Fitting a nanobody to a cellulose binding domain

A tryptophan sits on a strand of our target, a cellulose binding domain-containing protein from Micromonosporaceae, offering its broad ring to whatever lies across it. Our binder is a nanobody, and each mutant is built from and compared with the best design so far, the incumbent. All structures here are modelled, and the effects on binding are estimates that no experiment has tested.

Target sequence: MVDQWAGLSPAAGCTASYRVPGQWQGGFQGEVTVRDSGTAPVSGWSVRFAFADGQRISQPWNARLTQSGAEVTAGSTGWNGALTPGARAAFGFLASTSGGTTTGPVSCTAT

Starting nanobody: QVQLVESGGGLVQAGGSLRLSCAASGFSFYNPLWGWYRQAPGKEREFVAAIEWERNKIYYADSVKGRFTISRDNAKNTVYLQMNSLKPEDTAVYYCAVVGWDPDEPLQPYMYWGQGTQVTVSS

In silico complex, binder last:
């Protein structure tokens, strides 16, 4: 019997939360924490969000990150993608802004 | 292997000063971003100050601007944090961190951390 029928079967999943550890005039540091939110291990993750205030990332770390316009996509590296349930990884960046430091909803896709 | 060693923490009365040092070894980074973070008990780690090595551009969190000064010594491969007008709210473990590129993986920016040094500001 395969467990995909049960409400408590192992499932891979992740969530991401965003915060601003520090800010200054014209810029800020962002940080995203990724957590295995399921009941099964994940082998990688991909985070997506959009900036609303013209933010432009100048220096990322701990993720394979690209920005196209307002859209940011950040994928796990070879060393931080494997997570067990409840485990976390984080990536960060410096960014410029002409306004605020907030993002739209931050989504995470497990692989 | 990259190592960051912090020193200079301690106990000081409010209004006092401390100078933190962070010596680095075992790395070869082009244009590292090098700085300081802190974490108080029960709180999330927050940014304090950083310097972009090659451009000599300096960033301060609003909470410390005007009181803290980051500086560097290229000959000693060391970054400093001069902390003046200390307040009890500055009590935290202070971590040195550097973002750079591994020569073997130059497209993978990585943040390296020190072990931390305790700063305690009493009233």

Numbering runs sequentially along each chain, with no antibody scheme. That tryptophan is the target's W61, covered by V99, P109 and M111 of the binder's CDR3 loop. Nearby, binder Q108 rests against target R64. The binder's framework meets another patch, around target R19, W24 and Q29.

Does S28T/Y110R increase predicted binding, decrease it or leave it unchanged? It increases it, and this mutant becomes the incumbent. Binder position 28, in CDR1, has no steady contact before or after. In CDR3, arginine replaces tyrosine against target W79, and a positive charge can pair well with an aromatic face. That makes Y110R the likelier contributor, though it is not tested alone. Elsewhere, binder L33 reaches target W61, and binder P109 leaves target P60.

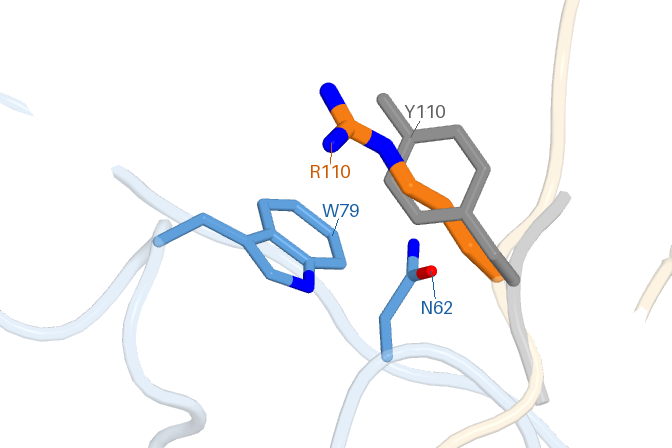
Y110R is shown with the old side chain in gray, the new one in orange, and target N62 and W79 in blue. These views use one predicted model apiece and draw its polar contacts as dashes; the text goes by what most predictions agree on, which may be fewer bonds.

Does V99T/R110M weaken the modelled hold on the target? Yes, greatly. Threonine still touches target W61 and methionine still touches target W79, but the first brings a hydroxyl to a nonpolar contact and the second removes a charge beside a ring. Either could be costly. Binder E44 also loses its salt bridge to target R19.

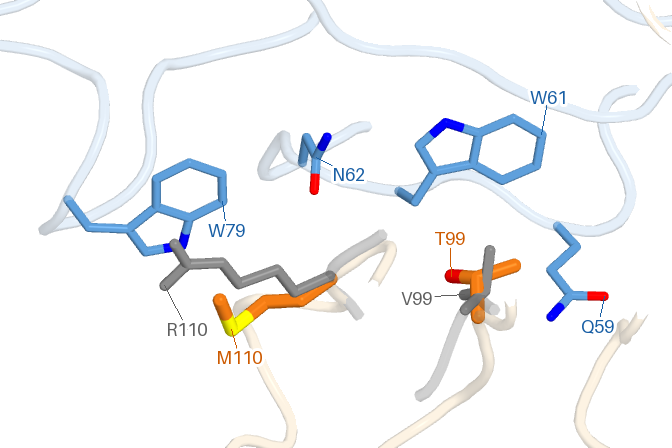
V99T and R110M appear with target Q59, W61, N62 and W79.

How would you rate Y59V/R110W? Very harmful, by prediction. The model finds no reliable placement for this mutant, so we can reason only from the incumbent. There, Y59 in the binder's CDR2 spans target W24 and L94. Valine may be too short for that job, and tryptophan may fit poorly where arginine meets target W79.

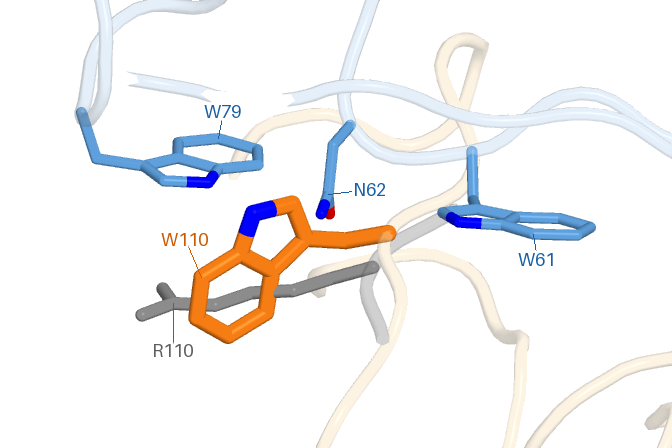
R110W is drawn beside target W61, N62 and W79.

Is computed binding preserved, improved or reduced after W101R/P109Y? Improved, and both CDR3 edits are carried forward. Binder W101 only grazes target Q59, and the arginine has no steady partner. Tyrosine at 109 keeps proline's contact with target W61 and the backbone hydrogen bond to target N62, while also reaching Q59. Binder E105 gains a salt bridge to target R64 and a hydrogen bond to the backbone of target G78, although binder L33 leaves W61. Perhaps replacing the rigid proline lets the loop settle differently, but the credit belongs to the pair.

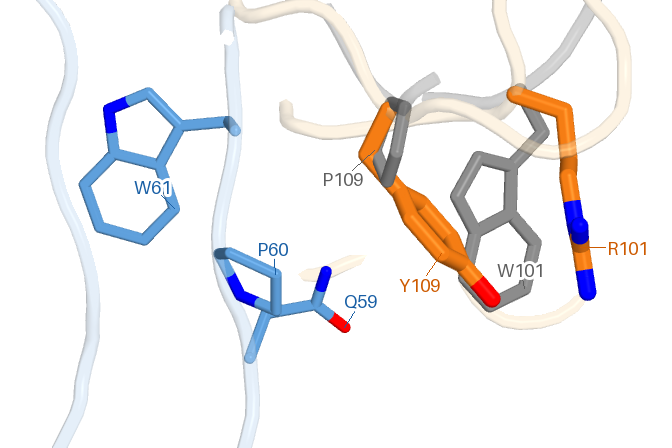
W101R and P109Y are shown with target Q59, P60 and W61.

Should P32V/Q108V make the binder stickier? No, it is predicted to be far less sticky, with no trustworthy bound arrangement. In the incumbent, P32 of CDR1 has no steady contact, while Q108 lies along target R64. A short, branched valine may be a poor substitute for glutamine beside that long, charged side chain.

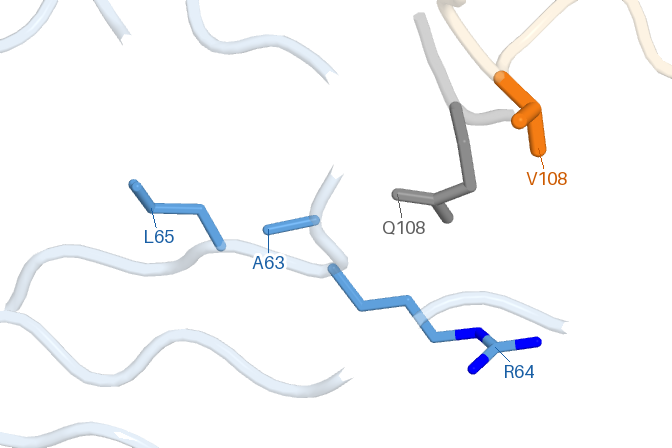
Q108V, laid onto the incumbent's pose, appears with target A63, R64 and L65.

Would you expect P32V/W34M to bind worse than the incumbent? No, it comes out about the same, and the incumbent stays. Valine brushes target Q59, and binder position 34 has no steady contact with either side chain. Since P32V is tolerated here, suspicion for the previous result falls on Q108V.

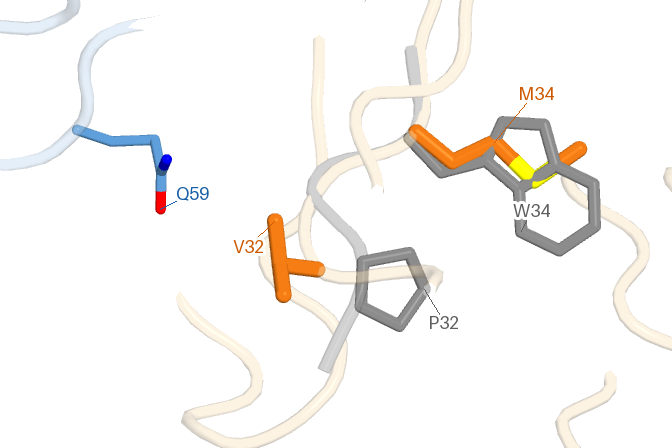
P32V and W34M are drawn with target Q59.

Which way, if any, does D102G/R110N move predicted binding? Down. Glycine gives up the hydrogen bond from binder D102 to target W79. Asparagine at 110 touches that ring and supplies a hydrogen bond of its own, yet binder E105 loses its salt bridge to target R64, and binder Q108 slips off the same arginine. A more flexible loop could explain these losses at unedited positions.

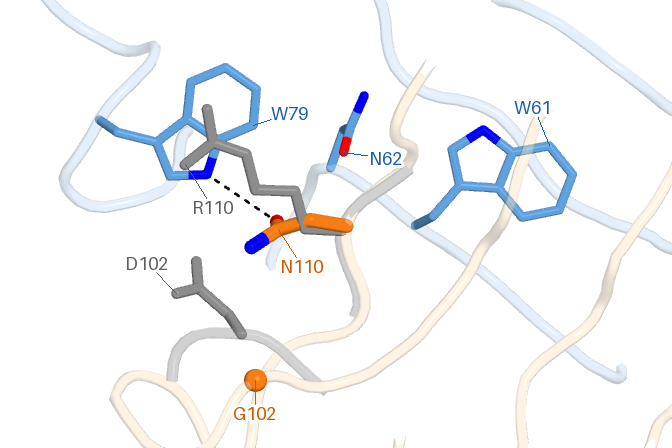
D102G and R110N appear with target W61, N62 and W79.

Does I58T/D102V loosen the modelled grip? No, it is about the same, and neither edit is kept. Binder position 58 makes no steady contact either way. Valine at 102 trades the hydrogen bond to target W79 for a nonpolar contact, and binder Q108 also reaches that ring, while binder E105 loses its bond to target G78. The gains and losses may roughly cancel.

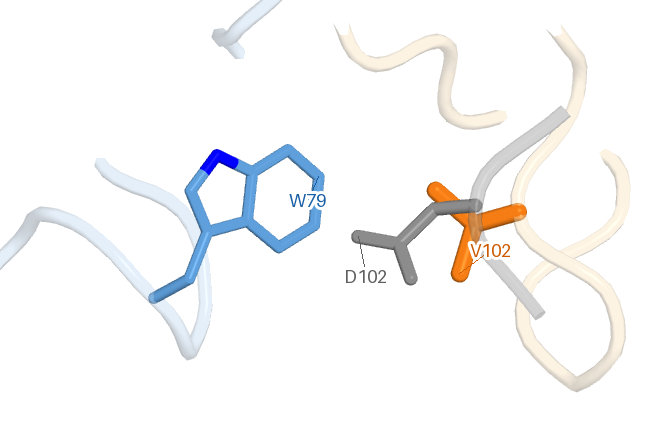
D102V is shown beside target W79.

Is L33F/R110G beneficial, harmful or neutral? Strongly harmful, the prediction says. Phenylalanine in CDR1 keeps leucine's contact with target L94 and adds target W24, but binder Y59 loses L94 and binder F47 no longer nestles against target P21, which suggests crowding. Meanwhile, glycine at 110 abandons target W79 and only skims target W61 and N62. Either edit could account for the drop.

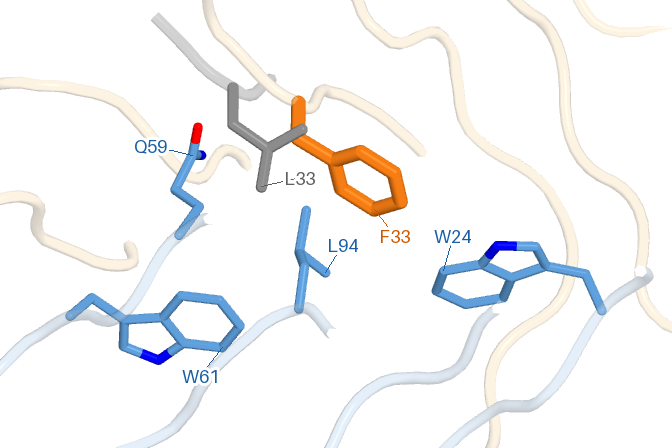
L33F is drawn among target W24, Q59, W61 and L94.

What becomes of computed binding after E105Y/R110Y? It is greatly reduced. Tyrosine at 105 finds no steady partner, so glutamate's links to target R64 and G78 disappear. Tyrosine at 110 lies against target W79 and hydrogen bonds to it, and binder L33 regains target W61, but these apparently cannot make up for removing the charged side chains.

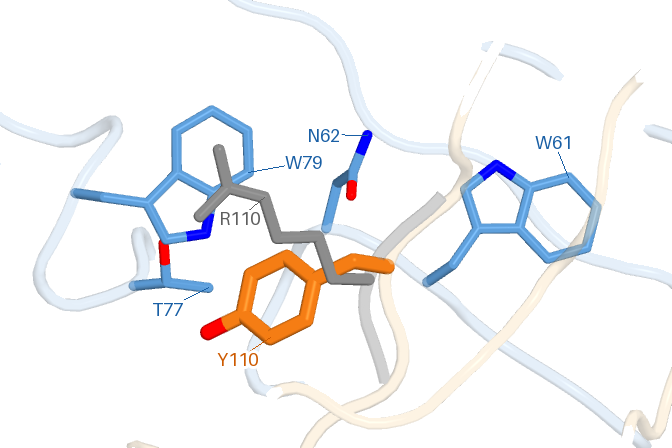
R110Y appears with target W61, N62, T77 and W79.

Is Q108F/Y109L stickier in the model? No, much less sticky. Phenylalanine still meets target R64, though without glutamine's polar tip. Leucine retains target W61 and the backbone bond to target N62 but loses target Q59, while binder L33 returns to W61. The lost reach at 109 may matter, although such modest contact changes hardly explain so large a fall.

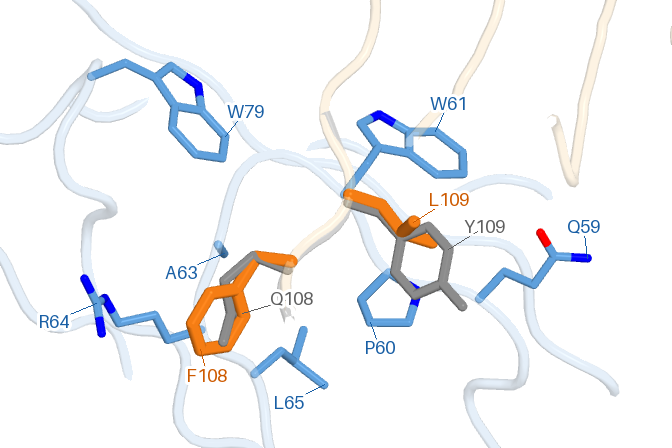
Q108F and Y109L are shown with target residues including Q59, W61, R64 and W79.

Should V99L/E105N bind worse than the incumbent? Yes, far worse by prediction, and it cannot be placed on the target with confidence. Leucine adds bulk where binder V99 meets target W61. Asparagine is shorter than glutamate and uncharged, so it cannot form the salt bridge to target R64. Both are plausible causes, with no dependable structure to check them against.

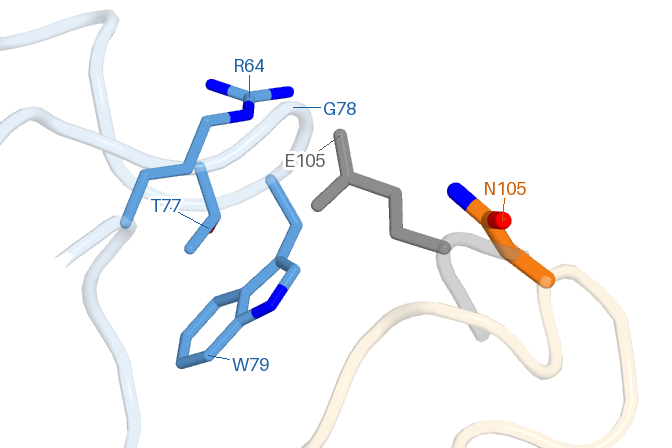
E105N, laid onto the incumbent's pose, is drawn with target R64, T77, G78 and W79.

Does predicted binding rise, fall or hold steady with Q108Y/R110I? It falls. Tyrosine stays against target R64 and isoleucine against target W79, so merely touching these partners seems insufficient. Binder L33 picks up target W61, but binder Y109 loses target Q59, perhaps because its altered neighbours shift it.

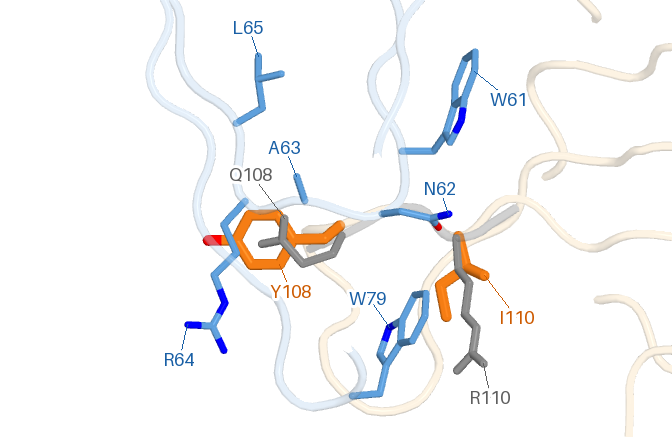
Q108Y and R110I appear with target residues including W61, R64 and W79.

Does D102S/Y109F reduce the computed hold? No, it is essentially unaffected, and the incumbent remains. Phenylalanine preserves tyrosine's contacts with target Q59, W61 and N62, suggesting that the hydroxyl at 109 is dispensable. Serine rests against target W79 without aspartate's hydrogen bond, and binder Q108 joins it there. Again, that bond looks replaceable.

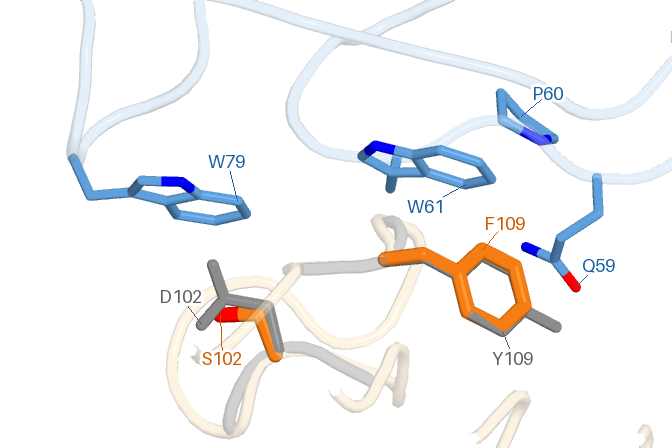
D102S and Y109F are drawn with target Q59, P60, W61 and W79.

What is your verdict on E105T/R110E? Harmful, most likely, according to the model. Threonine loses glutamate's links to target R64 and G78, and binder Q108 leaves R64 as well. The new glutamate at 110 still touches target W79, but a negative charge should suit an electron-rich ring less well than a positive one.

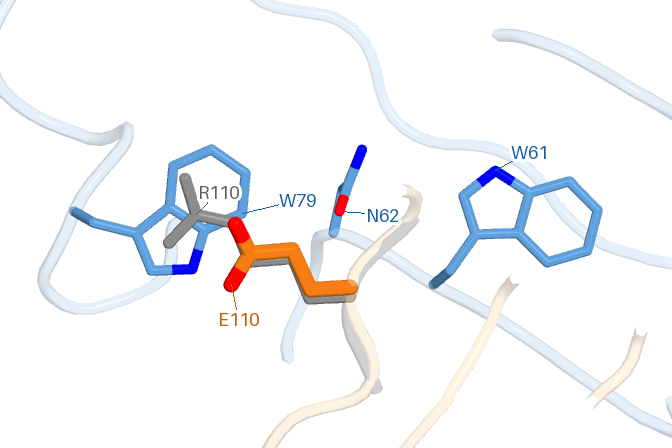
R110E is shown with target W61, N62 and W79.

Is expected binding preserved, improved or reduced with Y59T/E105Q? Reduced. Threonine keeps target W24 but loses target L94. Glutamine keeps the hydrogen bond to target G78 and touches target W79, yet forfeits the salt bridge to target R64. Binder P32, L33 and E52 gain contacts with target Q59, W61 and L94 respectively, which apparently do not repay the loss of the ring, the charge or both.

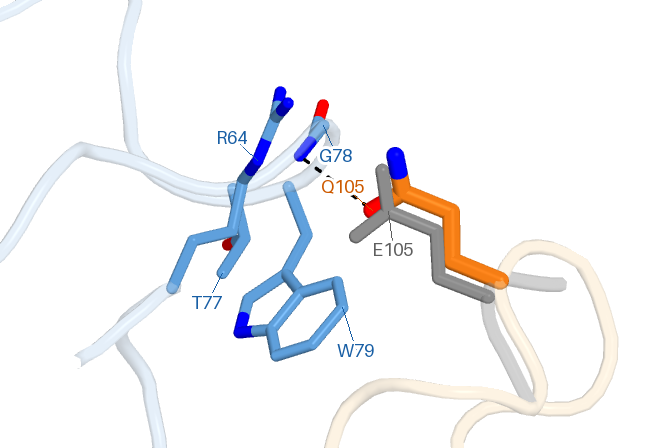
E105Q appears with target R64, T77, G78 and W79.

The best design overall is therefore S28T/W101R/P109Y/Y110R. It is predicted to bind far better than the starting nanobody, and its interface is modelled with confidence.

Final sequence: QVQLVESGGGLVQAGGSLRLSCAASGFTFYNPLWGWYRQAPGKEREFVAAIEWERNKIYYADSVKGRFTISRDNAKNTVYLQMNSLKPEDTAVYYCAVVGRDPDEPLQYRMYWGQGTQVTVSS

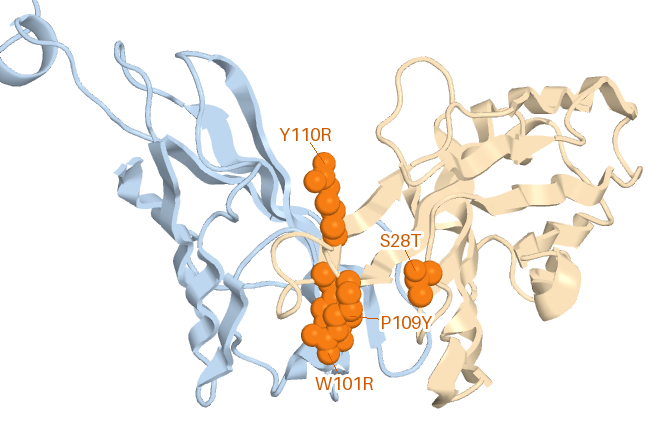
The final complex shows the target in pale blue and the binder in pale orange, with side chains that differ from the start as orange spheres.

So what does this target want from a binder? The predictions favor a CDR3 that covers target W61 with a compact valine at 99, methionine at 111 and an aromatic ring at 109, where tyrosine or phenylalanine also reaches target Q59 while the backbone bonds to target N62. They favor glutamate at 105 and glutamine at 108 beside target R64, and arginine at 110 against target W79. On the other patch, binder L33 and Y59 together cover target L94 and W24, while the unedited framework residues Y37, E44, R45, F47 and D62 engage the target's stretch from R19 to Q29.

There appears to be room for valine at binder position 32, methionine at 34, threonine at 58, and valine or serine at 102. The predictions argue against removing the charge at 105 or 110, shrinking 59, enlarging 33, replacing valine at 99, putting valine or an aromatic ring at 108, or introducing glycine at 102 or 110. Because the edits come in pairs, each of these preferences remains an inference.